An arginine projected from a helix at one side of the binding site on the target, a PemK/MazF family toxin from a type II toxin-antitoxin system of Saccharibacter. Nearby, an isoleucine on the same helix and several residues on the adjoining strands offered a largely nonpolar surface to a 90-residue minibinder. All structures and binding outcomes described here were computed, and none was measured.

Target sequence: MMSRSIPTPQAGRVVFFKGHRFIMLARTQTHAALCPIVTAPSVRHRADYALSWWDCFTLGAHDGDVVRCRPIMAPLHLLKAQNLSLSETLLHRLTQRARHEITRQDEETRYRGYQSSSLYG

Starting binder sequence: SKEEAEEELEILKYFKAELKKIEKSKSLEAAAEIIRKILKNNKNLSKRVRNKLIWLLLAKRIMEDEEGFFEYLLSAAEELIEEAKEELEQ

The binder's third helix supplied most of the starting interface, lying across the target's strands and reaching its helical residues R99 and I102. The following loop and fourth helix of the binder added further contacts. Each variant was made from the working design, the best so far, and compared with it.

The first replacement, M63L, changed a methionine in the binder's third helix that rested against target R99 and I102. The variant ranked far lower, and no reliable bound arrangement emerged. Leucine is similarly hydrophobic but branched, so the position may have needed methionine's slender, flexible chain.

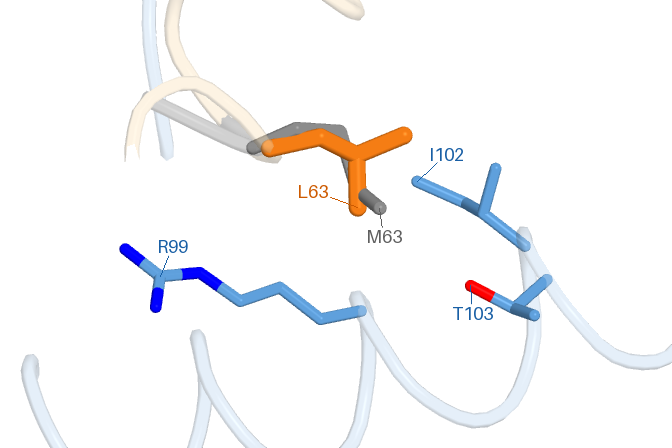
M63L beside target R99, I102 and T103, with the old side chain in gray, the new one in orange and target residues in blue. These views use one predicted model apiece and draw its polar contacts as dashes; the text follows the consensus of the predictions, so the two can differ.

In the fourth helix, E79H replaced a glutamate that only grazed target T109. This variant was predicted to bind better and became the working design. Histidine made similarly marginal contact with T109, so the contacts did not explain the gain, although removing a negative charge may have mattered.

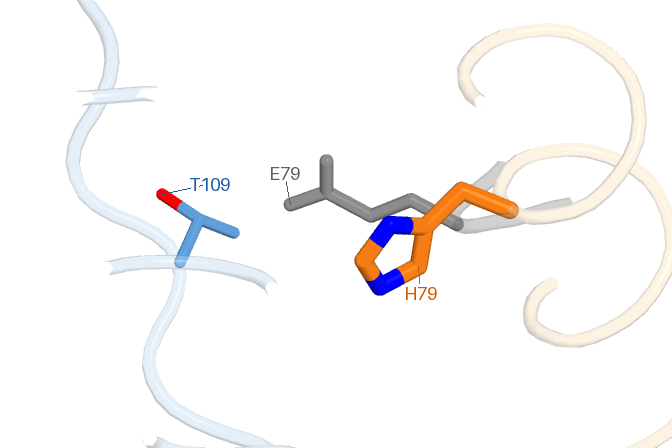
E79H beside target T109.

M63V put a short, branched side chain in place of the methionine lying against target R99 and I102. It was inferior by the score. Valine still reached R99 but not I102, and binder Y72 also lost its contact with I102. As with leucine, a branched chain appeared to be a poor substitute for methionine's reach and flexibility.

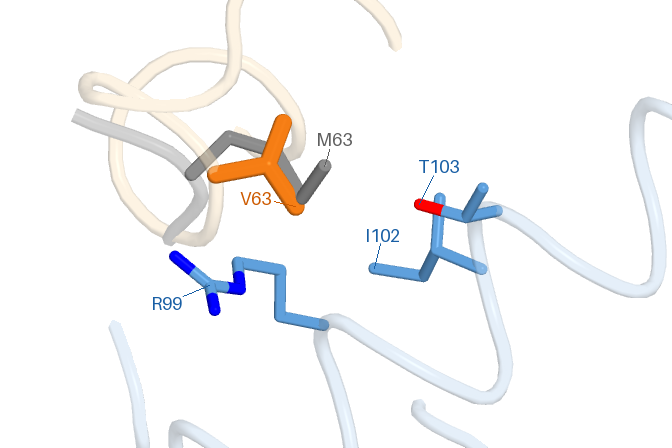
M63V with target R99, I102 and T103.

I62L/E64G altered the end of the third helix and the loop beyond. Binder I62 had touched target I102 and hydrogen-bonded through its backbone to R99, while E64, paired with R99 at the start, no longer had a steady partner. The variant ranked higher and became the working design, retaining E79H.

Leucine preserved both interactions and also reached target L25 and A26, whereas G64 merely brushed R99. Elsewhere, binder L58 gained contact with target A26, binder S75 formed a hydrogen bond to target D106, and binder M63 parted from I102. Leucine plausibly fitted better between the target's strand and helix, but glycine could have eased the turn, and neither replacement was tested alone.

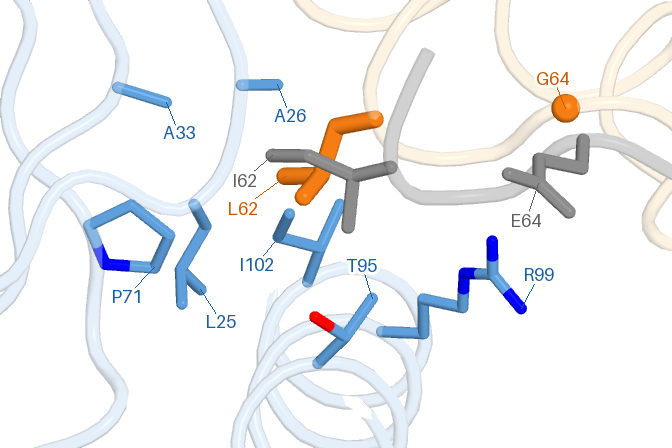
I62L/E64G with target L25, A26, A33, P71, T95, R99 and I102.

G68E added an acidic side chain at a binder loop position with no persistent target contact. The change was computed to be unfavorable. E68 found no partner either, and although some packing was gained elsewhere, binder E66 lost its salt bridge to target R99 and binder L58 lost target H31. Glycine may have permitted a loop shape that positioned E66.

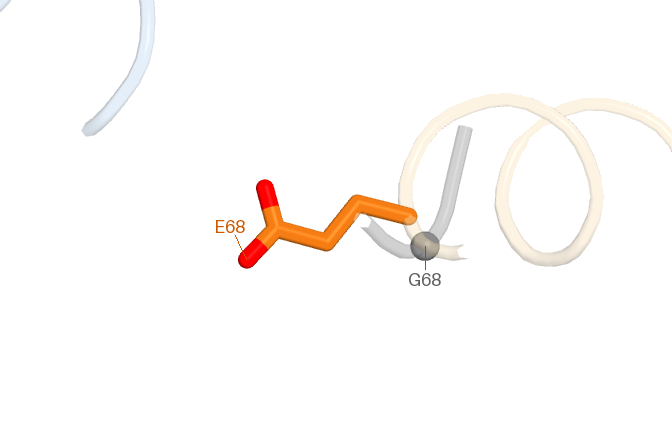
G68E in the binder loop, with no target residue near enough to draw.

A59V/E71D changed one residue in the third helix and one in the fourth, neither in steady contact with the target. The pair was predicted to bind far worse. V59 now met target I102, D71 remained unengaged, and binder L58 lost target A26. Crowding by valine was a possible cause, though this variant could not separate the two replacements.

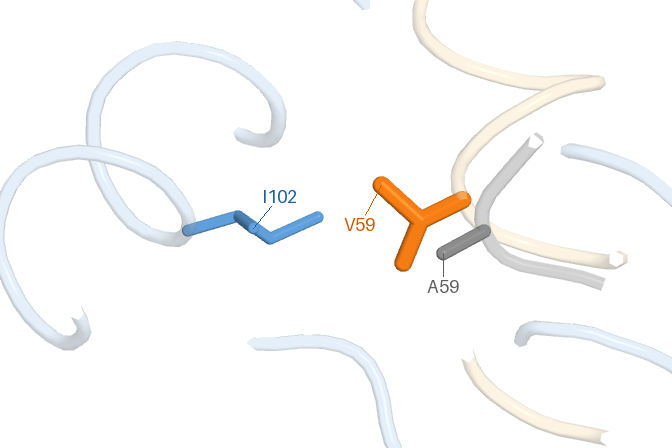
A59V, from the A59V/E71D variant, beside target I102.

R61G/L62I removed a binder arginine that hydrogen-bonded to the backbone of target R27 and exchanged the leucine that touched target L25, A26 and I102. It ranked lower. G61 scarcely reached A26, and I62 kept L25, I102 and the backbone bond to R99 but lost A26. Losing the arginine's bond and altering the neighboring packing could both have contributed.

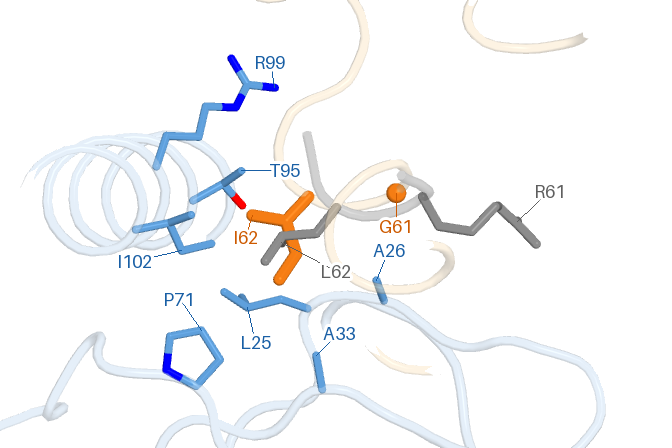
R61G/L62I with target L25, A26, A33, P71, T95, R99 and I102.

L58V/E66P replaced the binder leucine nestled among target A26, R27, T28, H31, A32, A33 and M73, together with the glutamate paired with target R99. The ranking was essentially unchanged, and the working design was kept. Valine held the same patch except for A26 and R27, while proline made no lasting contact. Either the lost interactions were dispensable or something offset them, perhaps a stiffer loop.

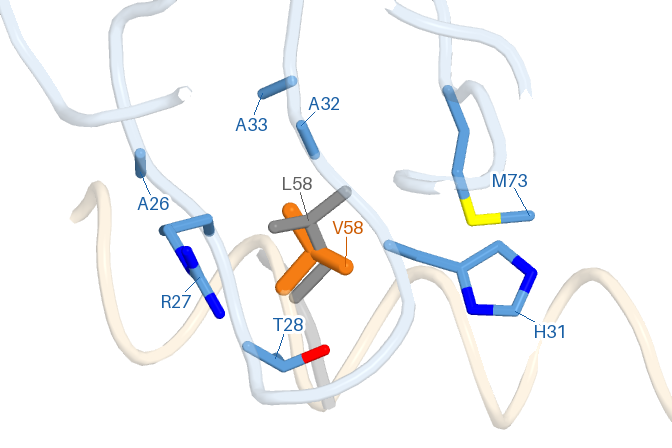
L58V, from L58V/E66P, among target A26, R27, T28, H31, A32, A33 and M73.

L62I/G68E changed the leucine spanning target L25, A26 and I102, along with the loop glycine that had no partner. The combination was inferior by the score. I62 retained only I102, without the backbone bond to target R99, and E68 stayed free. The salt bridge from binder E66 vanished as it had with G68E alone, suggesting the same loop disturbance and leaving isoleucine's share uncertain.

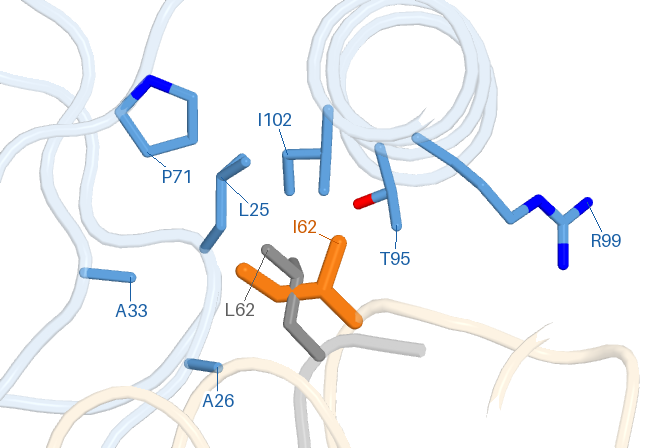
L62I, from L62I/G68E, with target L25, A26, A33, P71, T95, R99 and I102.

R61G was then made alone, deleting the side chain that bonded to the backbone of target R27. It ranked far lower. Glycine only skimmed target A26, and new polar contacts, from binder D65 to target R99 and from binder Y72 to target D106, did not compensate. The arginine probably anchored the helix, which glycine may also have destabilized. The contacts did not clearly explain why the penalty had been milder alongside L62I.

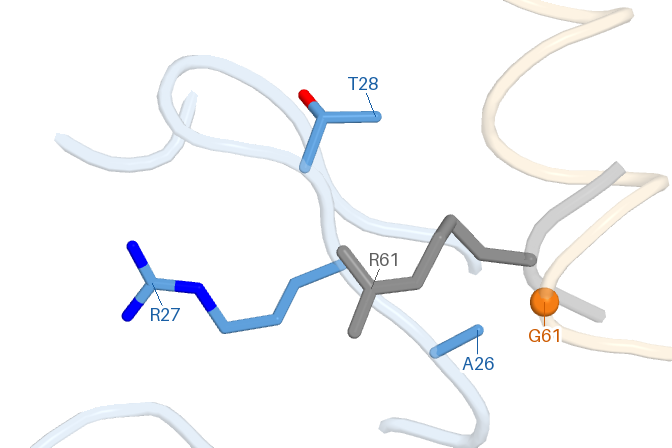
R61G beside target A26, R27 and T28.

In L57Y/E66Q, the binder residues replaced were a leucine lightly touching target T28 and the glutamate salt-bridged to target R99. The variant was predicted to bind worse. Tyrosine settled against T28, but neutral glutamine hardly contacted R99, and the bond from binder S75 to target D106 disappeared. Lost charge pairing may have contributed, yet E66 had been replaced without net cost in L58V/E66P, so the bulky tyrosine was also a candidate.

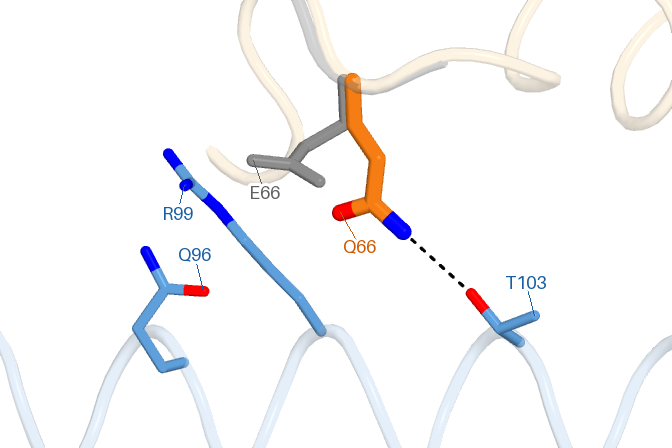
E66Q, from L57Y/E66Q, with target Q96, R99 and T103.

L57T/R61T substituted threonine for both the leucine at the fringe of target T28 and the arginine bonded to target R27. This was computed to be strongly unfavorable. T57 remained marginal, and T61 leaned on target A26 without making the hydrogen bond. Threonine was presumably too short to replace arginine, and its low helix propensity may have hurt at both positions.

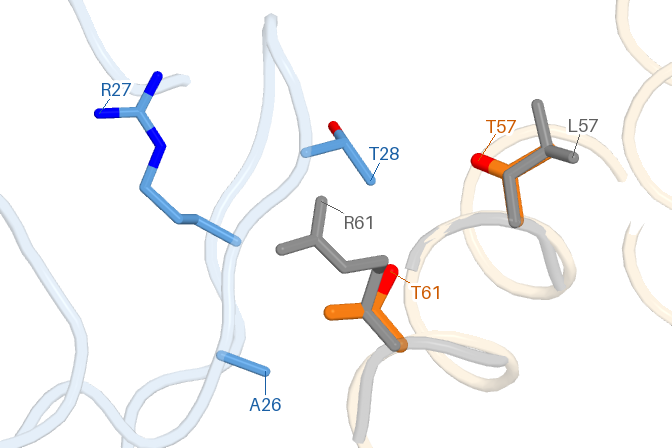
L57T/R61T beside target A26, R27 and T28.

R61Y placed a large aromatic side chain where arginine had reached the backbone of target R27. The result was far inferior by the score. Tyrosine lay against target T28 but did not reproduce the bond. Together with the glycine and threonine variants, this suggested that the position needed a long, flexible hydrogen-bond donor, possibly with a positive charge, and that bulk was insufficient.

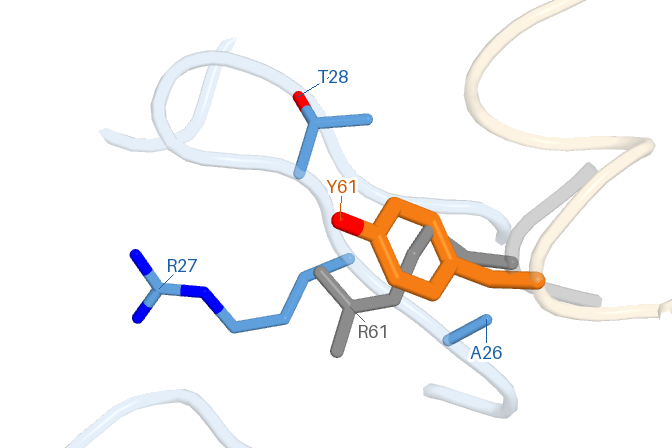
R61Y with target A26, R27 and T28.

I54N/L58I changed neighbors on one face of the third helix: I54 covered target H31 and M73, and L58 occupied the broad strand patch. The variant ranked lower. N54 kept both partners, while I58 withdrew from target A26, R27 and T28. A polar amide may have suited the surface poorly, or isoleucine may have filled the patch less well; their effects were not separated.

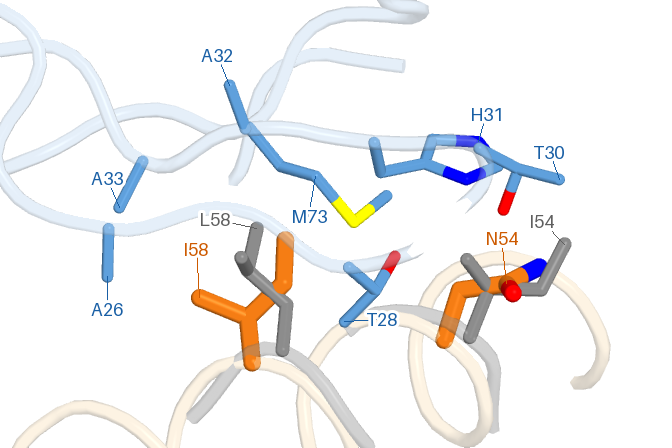
I54N/L58I with target A26, T28, T30, H31, A32, A33 and M73.

A59V, now alone, enlarged the binder alanine that had no stable target contact. It was predicted to bind far worse, so this replacement was sufficient to account for the result with A59V/E71D. Valine again met target I102, while binder L58 lost target A26 and binder S75 lost its bond to target D106. The extra bulk probably shifted the helix, illustrating how a new contact can cost more than it provides.

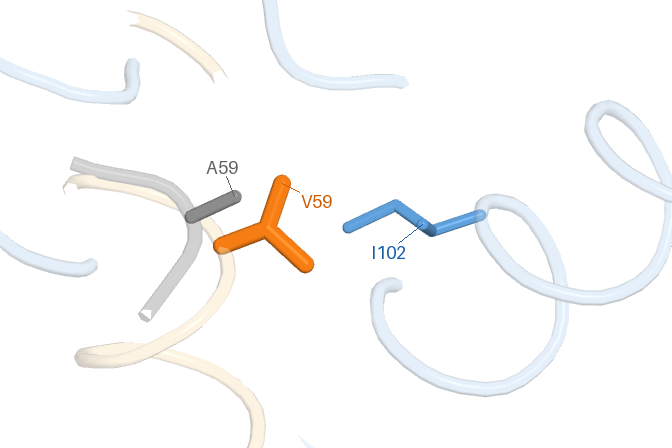
A59V next to target I102.

L58H introduced a polar ring in place of the leucine seated against target A26 to T28, H31 to A33, and M73. The variant ranked far lower and could not be placed on the target with confidence. Histidine was likely a poor match in shape and polarity, since variants carrying aliphatic valine or isoleucine here had at least retained a defined interface.

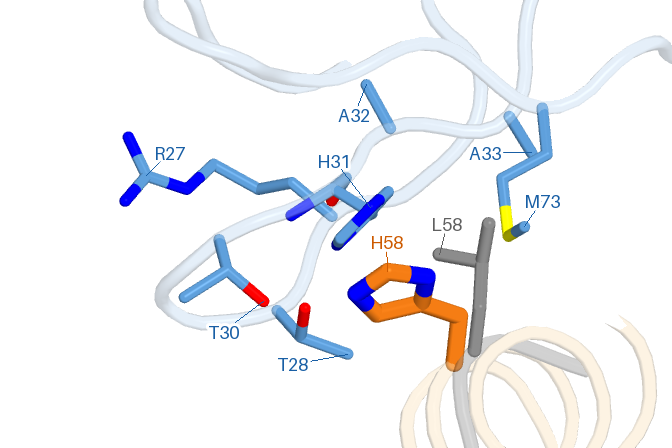
L58H laid onto the working design's pose, with target R27, T28, T30, H31, A32, A33 and M73.

W55V/S75E replaced the binder tryptophan bridging target M73 and I102 and the serine that bonded to target D106 and touched R110. The pair was computed to be highly unfavorable, and its bound position was too uncertain to assign contacts. Valine may have left a cavity, and glutamate may have been repelled by D106, but neither cause was isolated.

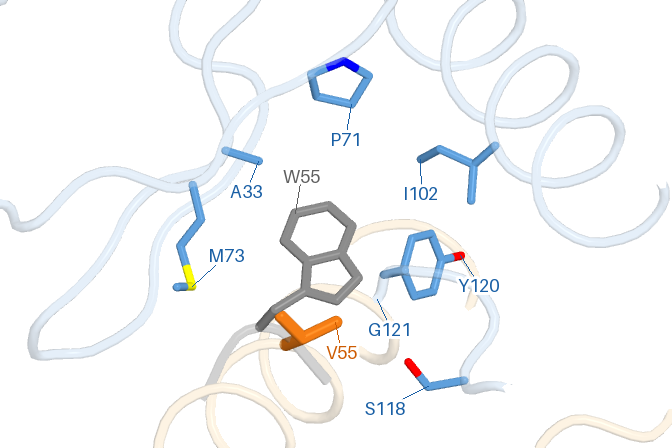
W55V, from W55V/S75E, with target A33, P71, M73, I102, S118, Y120 and G121.

I54L exchanged the isoleucine resting on target H31 and M73 for its isomer. The variant was about equal by the score and was not carried forward. Leucine touched the same residues, and binder M63 regained target I102. Position 54 apparently accepted either branching pattern when size and hydrophobicity were preserved.

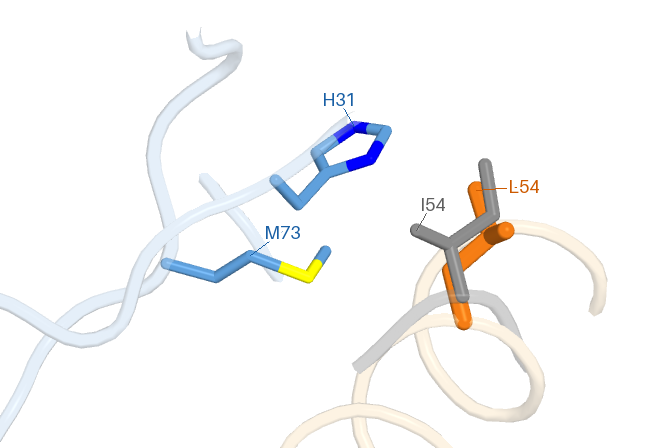
I54L beside target H31 and M73.

The best design overall carried I62L/E64G/E79H. It ranked far higher than the starting binder, and its interface was predicted with confidence.

Final binder sequence: SKEEAEEELEILKYFKAELKKIEKSKSLEAAAEIIRKILKNNKNLSKRVRNKLIWLLLAKRLMGDEEGFFEYLLSAAEHLIEEAKEELEQ

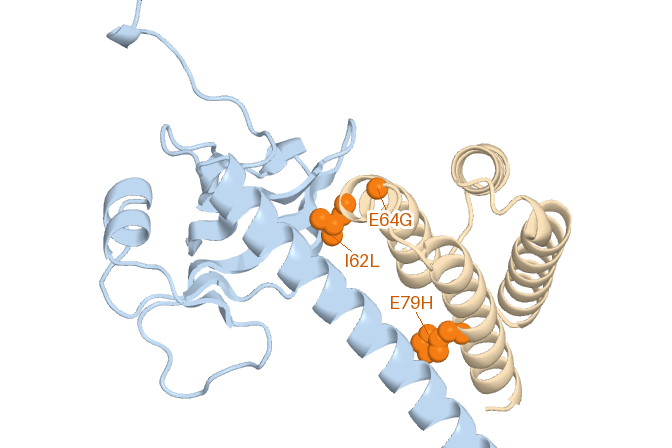
The final complex, with the target in pale blue, the binder in pale orange and the side chains changed by I62L/E64G/E79H as orange spheres.

For this target, the predictions favored a closely fitted hydrophobic helix face held by polar contacts at its edges. On the binder, that meant an aliphatic residue at 58, with leucine covering the target's strands most fully; arginine at 61 to reach the backbone of target R27; and methionine at 63 against target R99. Isoleucine and leucine both served at 54. Leucine at 62, spanning the target's strand and helix, was favored together with glycine at 64, and histidine was preferred to glutamate at 79. The favored design also kept W55 across target M73 and I102, S75 bonded to target D106, and E66 paired with R99, although their separate contributions were unresolved and E66 appeared replaceable in one combination.

The predictions also favored small residues at two binder positions without steady target contact, alanine at 59 and glycine at 68. The changes they argued for avoiding were added bulk at 59, glutamate at 68, a polar ring at 58, branched side chains at 63, and any replacement at 61 that gave up the hydrogen bond to the target's backbone.